# Side-chain changes in a minibinder against a DUF3658 domain protein

The site on this DUF3658 domain-containing protein from Pseudomonadota posed a mixed chemical problem: a methionine-rich helix lay among acidic and basic residues. A binder had to cover a greasy surface while accommodating the charges around it. All structures and binding effects described here were computed, and would need experiments to confirm them.

Target sequence: MDEDELPDPDPTPEQMRAFQALSPADIAEMDRRLLSHASTRFRKVAYVVGMSMMEKDDRFKGIFDIFFARRVAELVKAGRLESQGDLRRMRYSEVRLPEK

Starting binder, 89 residues: MRYLAILKRKSDGRILMVVVERDEDGNDTVLLAYAFDENGNPNKISPEEAEKMIEEEEYELLAELPYPEGFKVDDSIVNLFKVMRAAFQ

Co-folded model of the target and the binder:
């Protein structure tokens, strides 16, 4: 079975504890990274997430991709990103910055 | 300096990911390698086997990304590699 065709897995309790320890400033930084890798053209959510995880510091090295993907969904809900596809599957969904 | 190279084998499209250390003369030493099978499952391979595969097969370089100094060079980064494979396929 192709693992990429499955929905993104739920976080484990340990992953959840690491995420829950993040400060509001950490959450703001996750959002800034995600937005910085988006453009007005649609890009895969997996690209935006992966590039945000590989930034030059280790601030989020215990924080799994699912939490970055959850922040993408929150940014879409807030109108900071536009989406297409199923946001629960980051290989098969895309986001872009809204044009103004 | 360390970087992540994401390679696609031209014969079958399988992904090979290598973390390399590049010295001042531009020589690359493989530190960690994962080969993805046809189902997208990562399999750790030795640096020597990765170098052999790269020499013996034809690969397309999909990306060469800085590998942050704080990131470990061990199995703890497998999830990141899965994400990066999804990002570039």
């Amino acid at each position: 079975m192709d693992e990429d065709e499955l929905p993104d897995p739920d976080p484990t309790p340990e992953q959840m504890r690491a995420f829950q320890a993040l400060s509001p400033a950490d959450i703001a930084e996750m959002d800034r990274r995600l937005l910085s890798h988006a453009s007005t053209r649609f890009r895969k959510v997996a690209y935006v997430v992966g590039m945000s995880m590989m930034e030059k510091d280790d601030r989020f090295k215990g924080i799994f991709d699912i939490f970055f993907a959850r922040r993408v969904a929150e940014l879409v809900k807030a109108g900071r990103l536009e989406s297409q596809g199923d946001l629960r599957r980051m290989r098969y969904s895309e986001v872009r910055l809204p044009e103004k | 300096m360390r970087y992540l190279a994401i390679l696609k084998r031209k014969s079958d499209g399988r992904i090979l990911m290598v973390v390399v250390e590049r010295d001042e003369d531009g020589n690359d030493t493989v530190l960690l390698a994962y080969a993805f099978d046809e189902n997208g499952n990562p399999n750790k391979i030795s640096p020597e086997e990765a170098e052999k595969m790269i020499e013996e097969e034809e690969y397309e370089l999909l990306a060469e990304l800085p590998y942050p100094e704080g990131f470990k060079v061990d199995d703890s980064i497998v999830n990141l590699f899965k994400v990066m494979r999804a990002a570039f396929q």

The starting binder met the target mainly through its second helix. A script chose the changes, and each variant was built on and compared with the incumbent, the best design so far.

## N39D + L80F + M84L

Binder Asn39 shared a backbone hydrogen bond with target Glu3. In the second helix, Leu80 lay against target Met53 and Met54, and Met84 against target Gly50 and Met54. The variant scored far below the incumbent and had no reliable binding geometry. Reshaping two neighboring hydrophobic side chains may have spoiled the fit, but no change was isolated.

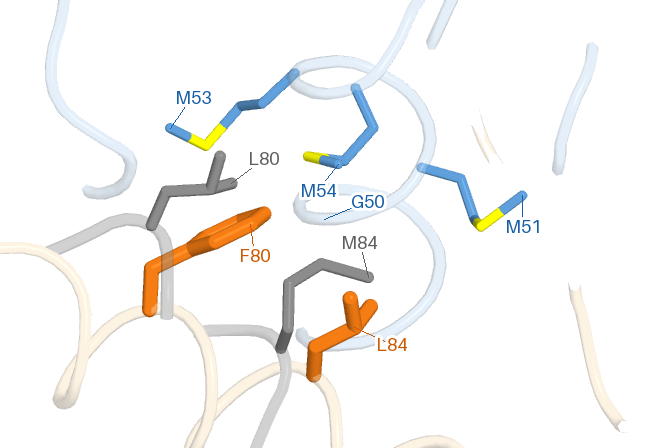
L80F and M84L beside target Gly50, Met51, Met53 and Met54, with old side chains gray, new ones orange and target residues blue. These views use one predicted model apiece and draw its polar contacts as dashes; the discussion ignores those that don't recur across predictions.

## Q89N

The backbone of the binder's terminal Gln89 hydrogen-bonded to target Lys44. This variant scored above the starting design and became the incumbent. Asn89 bonded through its backbone to target Arg91 instead. Binder Phe71 gained contact with target Asp57, and binder Asn79 a hydrogen bond to the backbone of target Asp65, while binder Leu4 lost its packing with target Met54. The shorter side chain may have let the interface settle differently, although a backbone bond need not depend on one particular side chain.

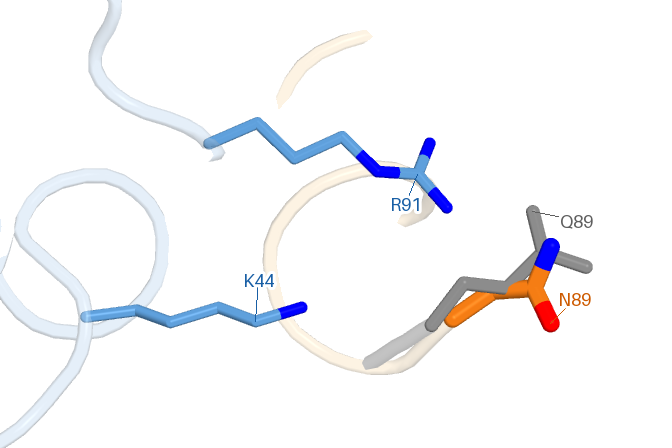
Q89N with target Lys44 and Arg91.

## A86G

Ala86, late in the binder's second helix, touched target Arg91 and made a backbone hydrogen bond to target Lys44. Glycine was far inferior by the score, and the complex could not be modelled confidently. Removing the methyl group probably cost both packing and helix stability.

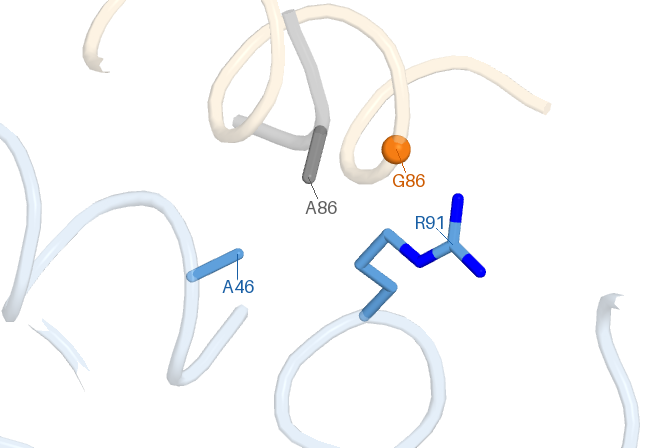
A86G near target Ala46 and Arg91.

## L65W + G70R + N79S

Binder strand residue Leu65 contacted target Met54, and loop residue Gly70 grazed target Asp58. Helical Asn79 rested against target Phe64 and hydrogen-bonded to target Asp65. The combination fell far below the incumbent, with no dependable placement. Serine may have been too short for those bonds, or the two larger residues too bulky.

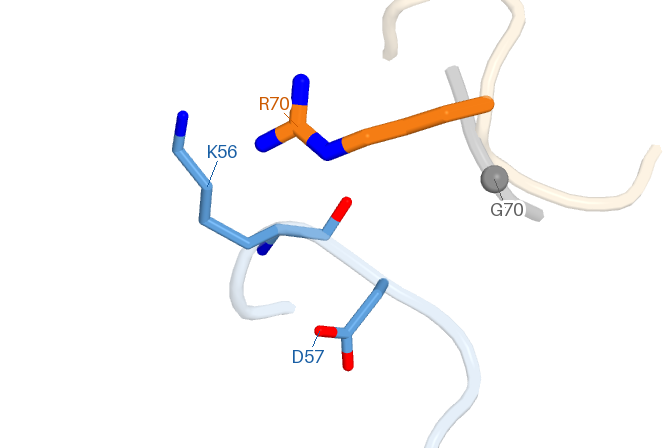
G70R overlaid on the incumbent's pose, near target Lys56 and Asp57.

## F88L

Phe88, at the end of the binder's second helix, leaned on target Tyr47. The change scored far below the incumbent and left the binding mode uncertain. Since leucine is also hydrophobic, the ring's size or flat aromatic face probably mattered.

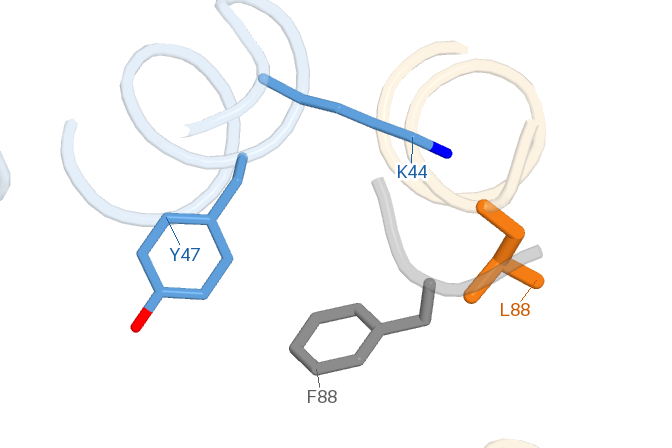
F88L overlaid on the incumbent's pose, with target Lys44 and Tyr47.

## E38K + E55R + K72P

Binder Glu38, in a loop, and Glu55, in the first helix, had no stable target contacts. Loop residue Lys72 sat near the like charge of target Lys61. The variant was superior by the score, and all three changes were carried forward. Pro72 lightly touched target Asp58 and Lys61, while the other two stayed off the interface. Binder Tyr67, Leu80 and Met84 gained contacts with target Met54, Gly50 and Met51, respectively. Relieved repulsion and a stiffer loop were plausible reasons, though the other charge changes could have contributed.

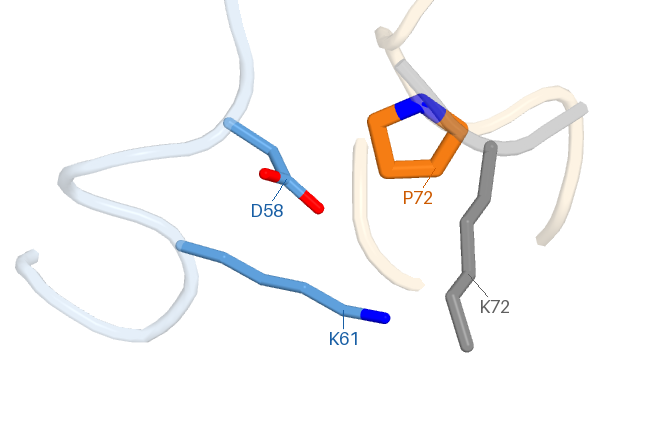
K72P beside target Asp58 and Lys61.

## N41T + I45V + S46T

Binder strand residue Asn41 brushed target Glu3, while loop residues Ile45 and Ser46 made no lasting contact. The variant scored about level with the incumbent and was not kept. Thr41 still only brushed Glu3 and the others remained unengaged, consistent with peripheral positions.

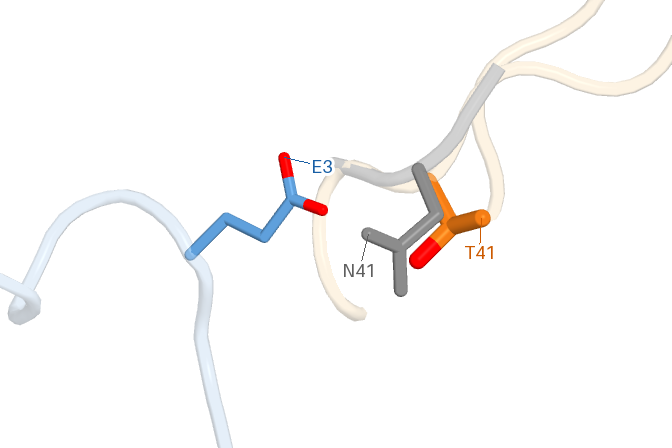
N41T near target Glu3.

## Y67L + E69K + L80F

In the binder, loop residue Tyr67 touched target Met54, Glu69 had no regular partner, and Leu80 covered target Gly50, Met53 and Met54. This variant scored below the incumbent. Leu67 kept the Met54 contact, but Phe80 lost Gly50. Binder Met84 lost target Met51 and Met54, although binder Val83 gained target Met53. The larger ring may have lifted the neighboring methionine off the target helix.

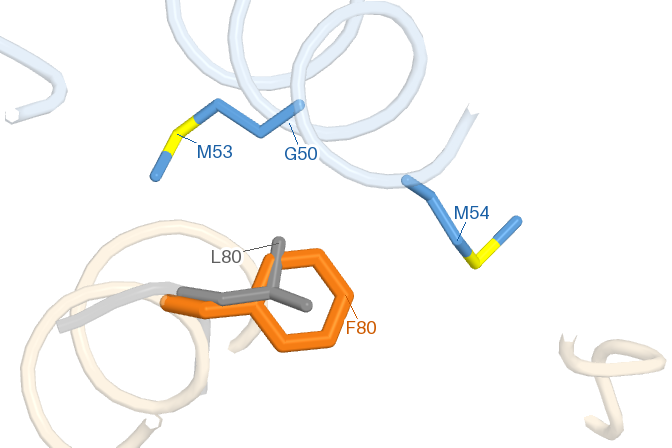
L80F against target Gly50, Met53 and Met54.

## V73L

Binder loop residue Val73 made no persistent target contact. Leucine left the score essentially unchanged, so valine stayed. Leu73 found no partner either, and the loss of packing between binder Pro68 and target Met54 carried no evident cost.

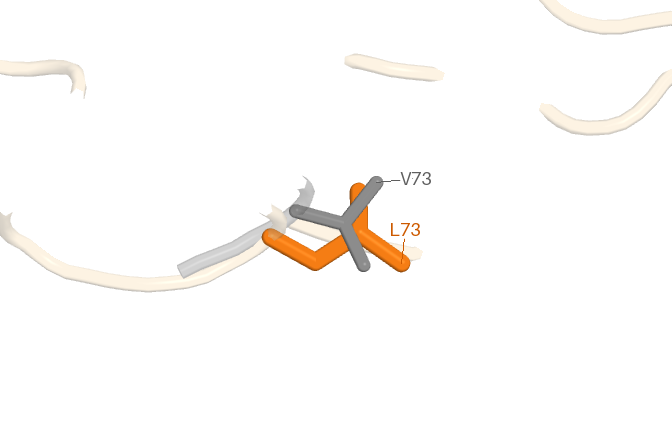
V73L, with no target residue close enough to draw.

## S76I + N79K + M84Y

Along the binder's second helix, Ser76 grazed target Lys61, Asn79 engaged target Phe64 and Asp65, and Met84 covered target Gly50, Met51 and Met54. By the score the variant was far inferior, and no trustworthy complex emerged. Lysine may not have reproduced the amide's hydrogen bonds, and rigid tyrosine may have fitted poorly where methionine could bend.

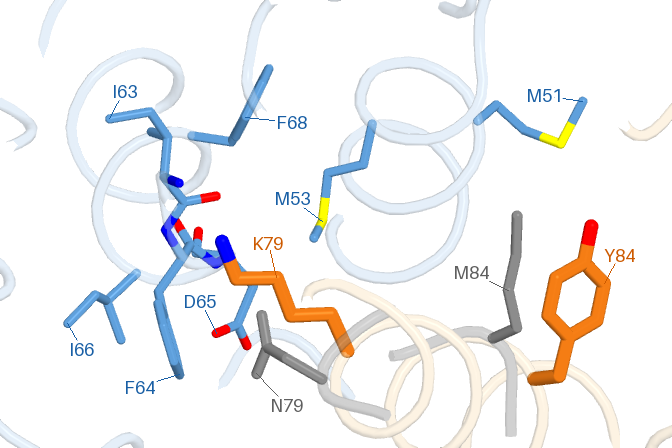
M84Y and N79K overlaid on the incumbent's pose, with target residues including Met51, Met53, Phe64 and Asp65.

## S46T

Binder Ser46, in a loop without steady target contacts, was now changed alone. The result roughly matched the incumbent, which was retained. Thr46 also stayed clear of the target, so its extra methyl group apparently added nothing.

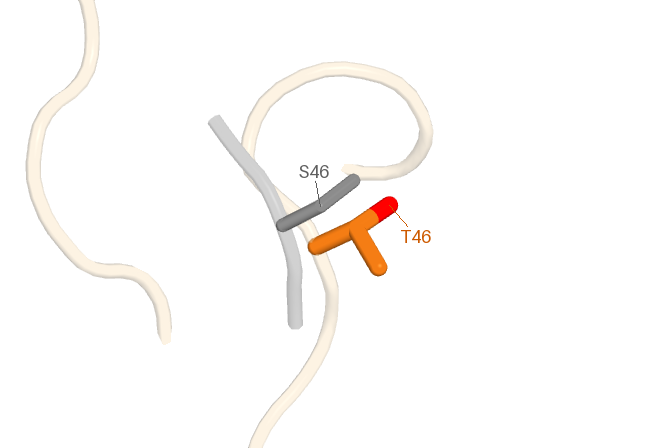
S46T, with no target residue within drawing range.

## P68I + G70R + K82H

Binder loop residue Pro68 lay against target Met54 and Lys56, Gly70 skimmed target Asp58, and helical Lys82 formed a salt bridge with target Glu3. The variant scored far below the incumbent and could not be placed reliably. Replacing proline and glycine may have reshaped the loop, and mostly neutral histidine would be a poorer partner for glutamate.

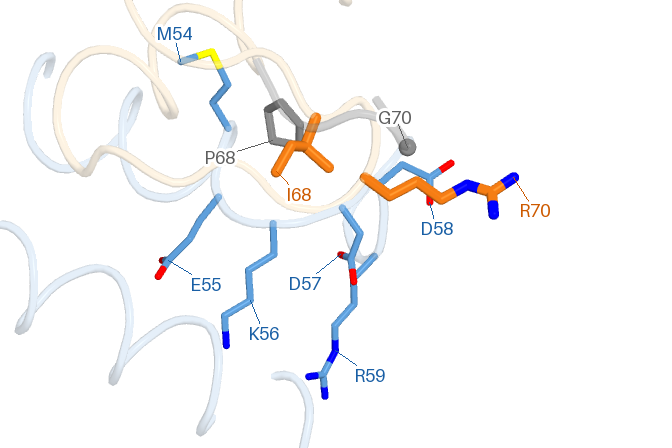
P68I and G70R overlaid on the incumbent's pose, beside target Met54 through Arg59.

## Y67L + F71R + N89Q

Binder Tyr67 touched target Met54, Phe71 in the same loop contacted target Met54, Asp57 and Asp58, and Asn89 bonded to target Arg91. The combination proved far inferior by the score. Leu67 only grazed Met54, and Arg71 exchanged the ring's packing for a hydrogen bond to the backbone of target Met53. Binder Asn79 lost its bonds to target Asp65, and binder Met84 lost target Met51. Gln89 kept the Arg91 bond, which pointed to the loop changes as the likelier cause.

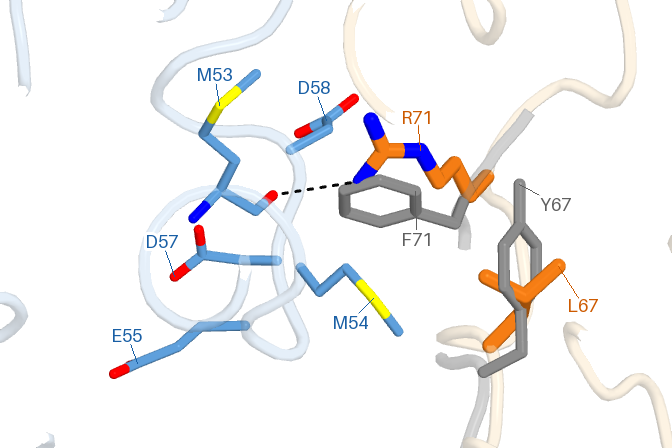
F71R and Y67L near target Met53, Met54, Asp57 and Asp58.

## N41T + I77V + V78A

Binder Asn41 lightly touched target Glu3, while Ile77 and Val78 in the second helix had no consistent target contact. The variant scored above the incumbent and replaced it. None of the new residues gained a partner, but binder Pro72 settled against target Asp58, and binder Asp74 formed a salt bridge with target Lys61. The smaller helix residues may have let the adjoining loop shift, though neither was tested alone.

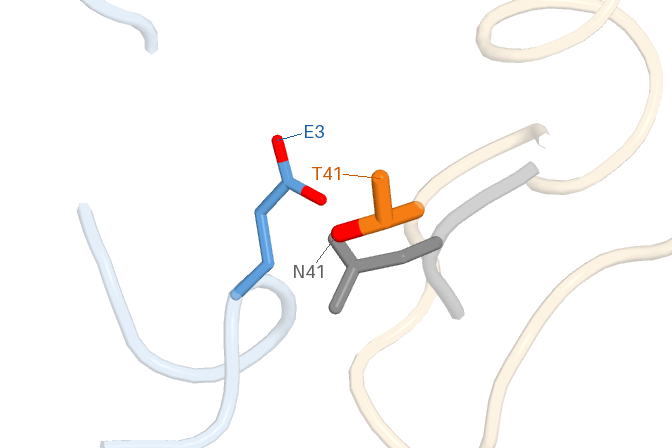
N41T with target Glu3.

## S76Q + L80Y + R85L

Binder Ser76 contacted target Lys61, and Leu80 spanned target Gly50, Met53 and Met54. Binder Arg85 paired with target Asp4 despite lying near target Arg91. This variant scored far below the incumbent. Gln76 only brushed Lys61, Tyr80 kept just Met53, and Leu85 had no stable partner. Binder Leu4 regained target Met54, but the recent Pro72 and Asp74 gains disappeared, as did the bond from Asn79 to the target backbone. Extra bulk and the lost salt bridges probably combined.

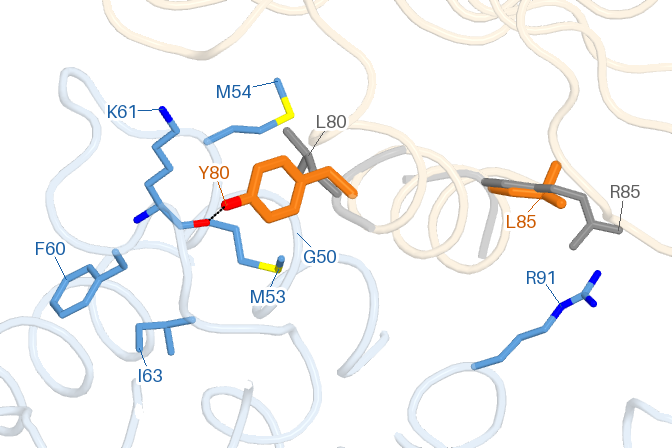
L80Y and R85L with target residues including Gly50, Met53, Met54 and Arg91.

## D74Q + N79F + N89T

Binder Asp74 paired with target Lys61, Asn79 hydrogen-bonded to target Asp65, and the Asn89 backbone bonded to target Arg91. The variant was far inferior by the score, with its docking unresolved. Glutamine lacks the charge and phenylalanine the hydrogen-bonding side chain, so lost polar pairing was a likely cause.

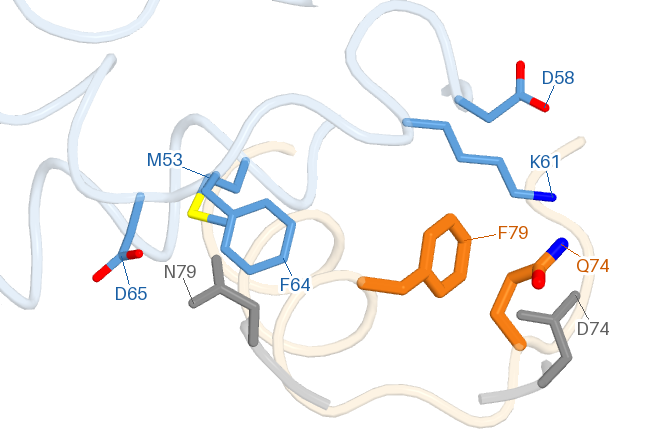
N79F and D74Q overlaid on the incumbent's pose, near target Lys61, Phe64 and Asp65.

## L4N + K82Q + A87G

Leu4, in the binder's first strand, grazed target Met54. In the second helix, Lys82 paired with target Glu3, and Ala87 nestled against target Ala46 and Tyr47. The score dropped far below the incumbent's, and no convincing arrangement was found. A polar residue in the strand, a missing salt bridge and a more flexible helix could each have contributed.

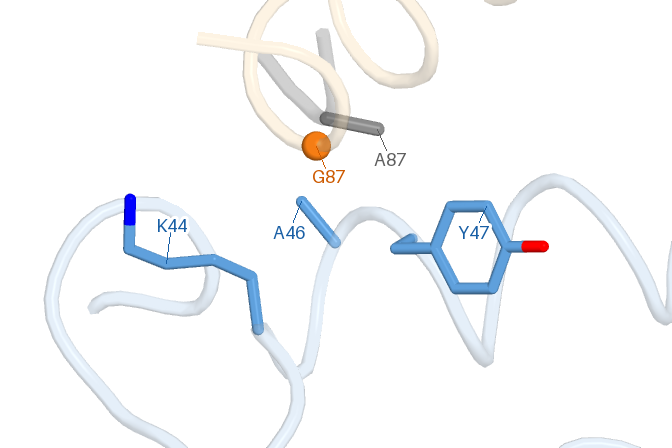
A87G beside target Lys44, Ala46 and Tyr47.

## G70K + S76Y + V83N

Binder Gly70 skimmed target Lys56 and Asp58, Ser76 touched target Lys61, and helical Val83 sat among target Ala46, Val49, Asp65 and Met90. The variant scored far below the incumbent and lacked a well-defined pose. Burying a polar amide in that largely nonpolar pocket was probably costly, although the other two changes also added bulk.

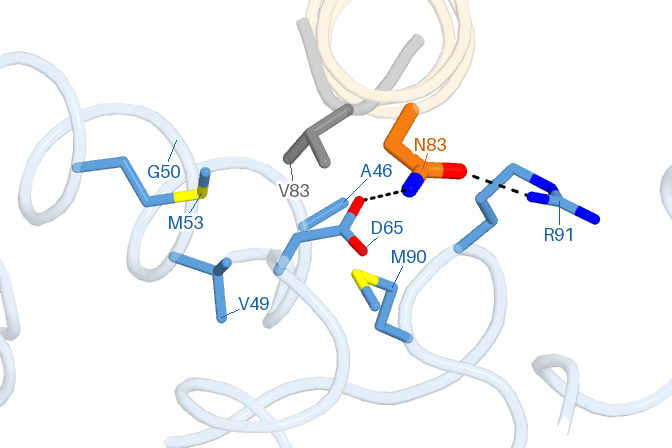
V83N among target residues including Ala46, Val49, Asp65 and Met90.

## The final design

The best design carried E38K + N41T + E55R + K72P + I77V + V78A + Q89N. It scored far above the starting binder, and its interface was predicted with confidence.

Final sequence: MRYLAILKRKSDGRILMVVVERDEDGNDTVLLAYAFDKNGTPNKISPEEAEKMIREEEYELLAELPYPEGFPVDDSVANLFKVMRAAFN

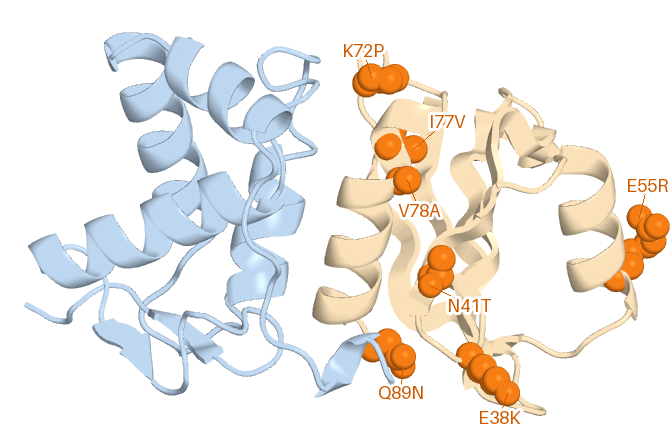
The final complex, with the target pale blue, the binder pale orange and side chains that differ from the start as orange spheres.

## What the predictions favored

The predictions favored a closely fitted hydrophobic helix face. Binder Leu80 and Met84 covered the patch around target Gly50 and Met54, and binder Val83 filled the pocket by target Val49. Binder Ala86 and Ala87 supplied small, helix-friendly side chains, and Phe88 offered a ring to target Tyr47. Binder Leu65, Tyr67, Pro68 and Phe71 further enclosed target Met54.

Around that core, they favored matched polar groups: an amide at binder position 79 for target Asp65, an acid at 74 for target Lys61, and bases at 82 and 85 for target Glu3 and Asp4. The gains came from changes outside the core.

The clearest changes to avoid were A86G and F88L, each tested alone. Combined changes argued more tentatively against aromatic residues at binder position 80, a polar residue at 83, bulk at 70 or 76, positive charge at 72, and replacing Asn79 or Met84.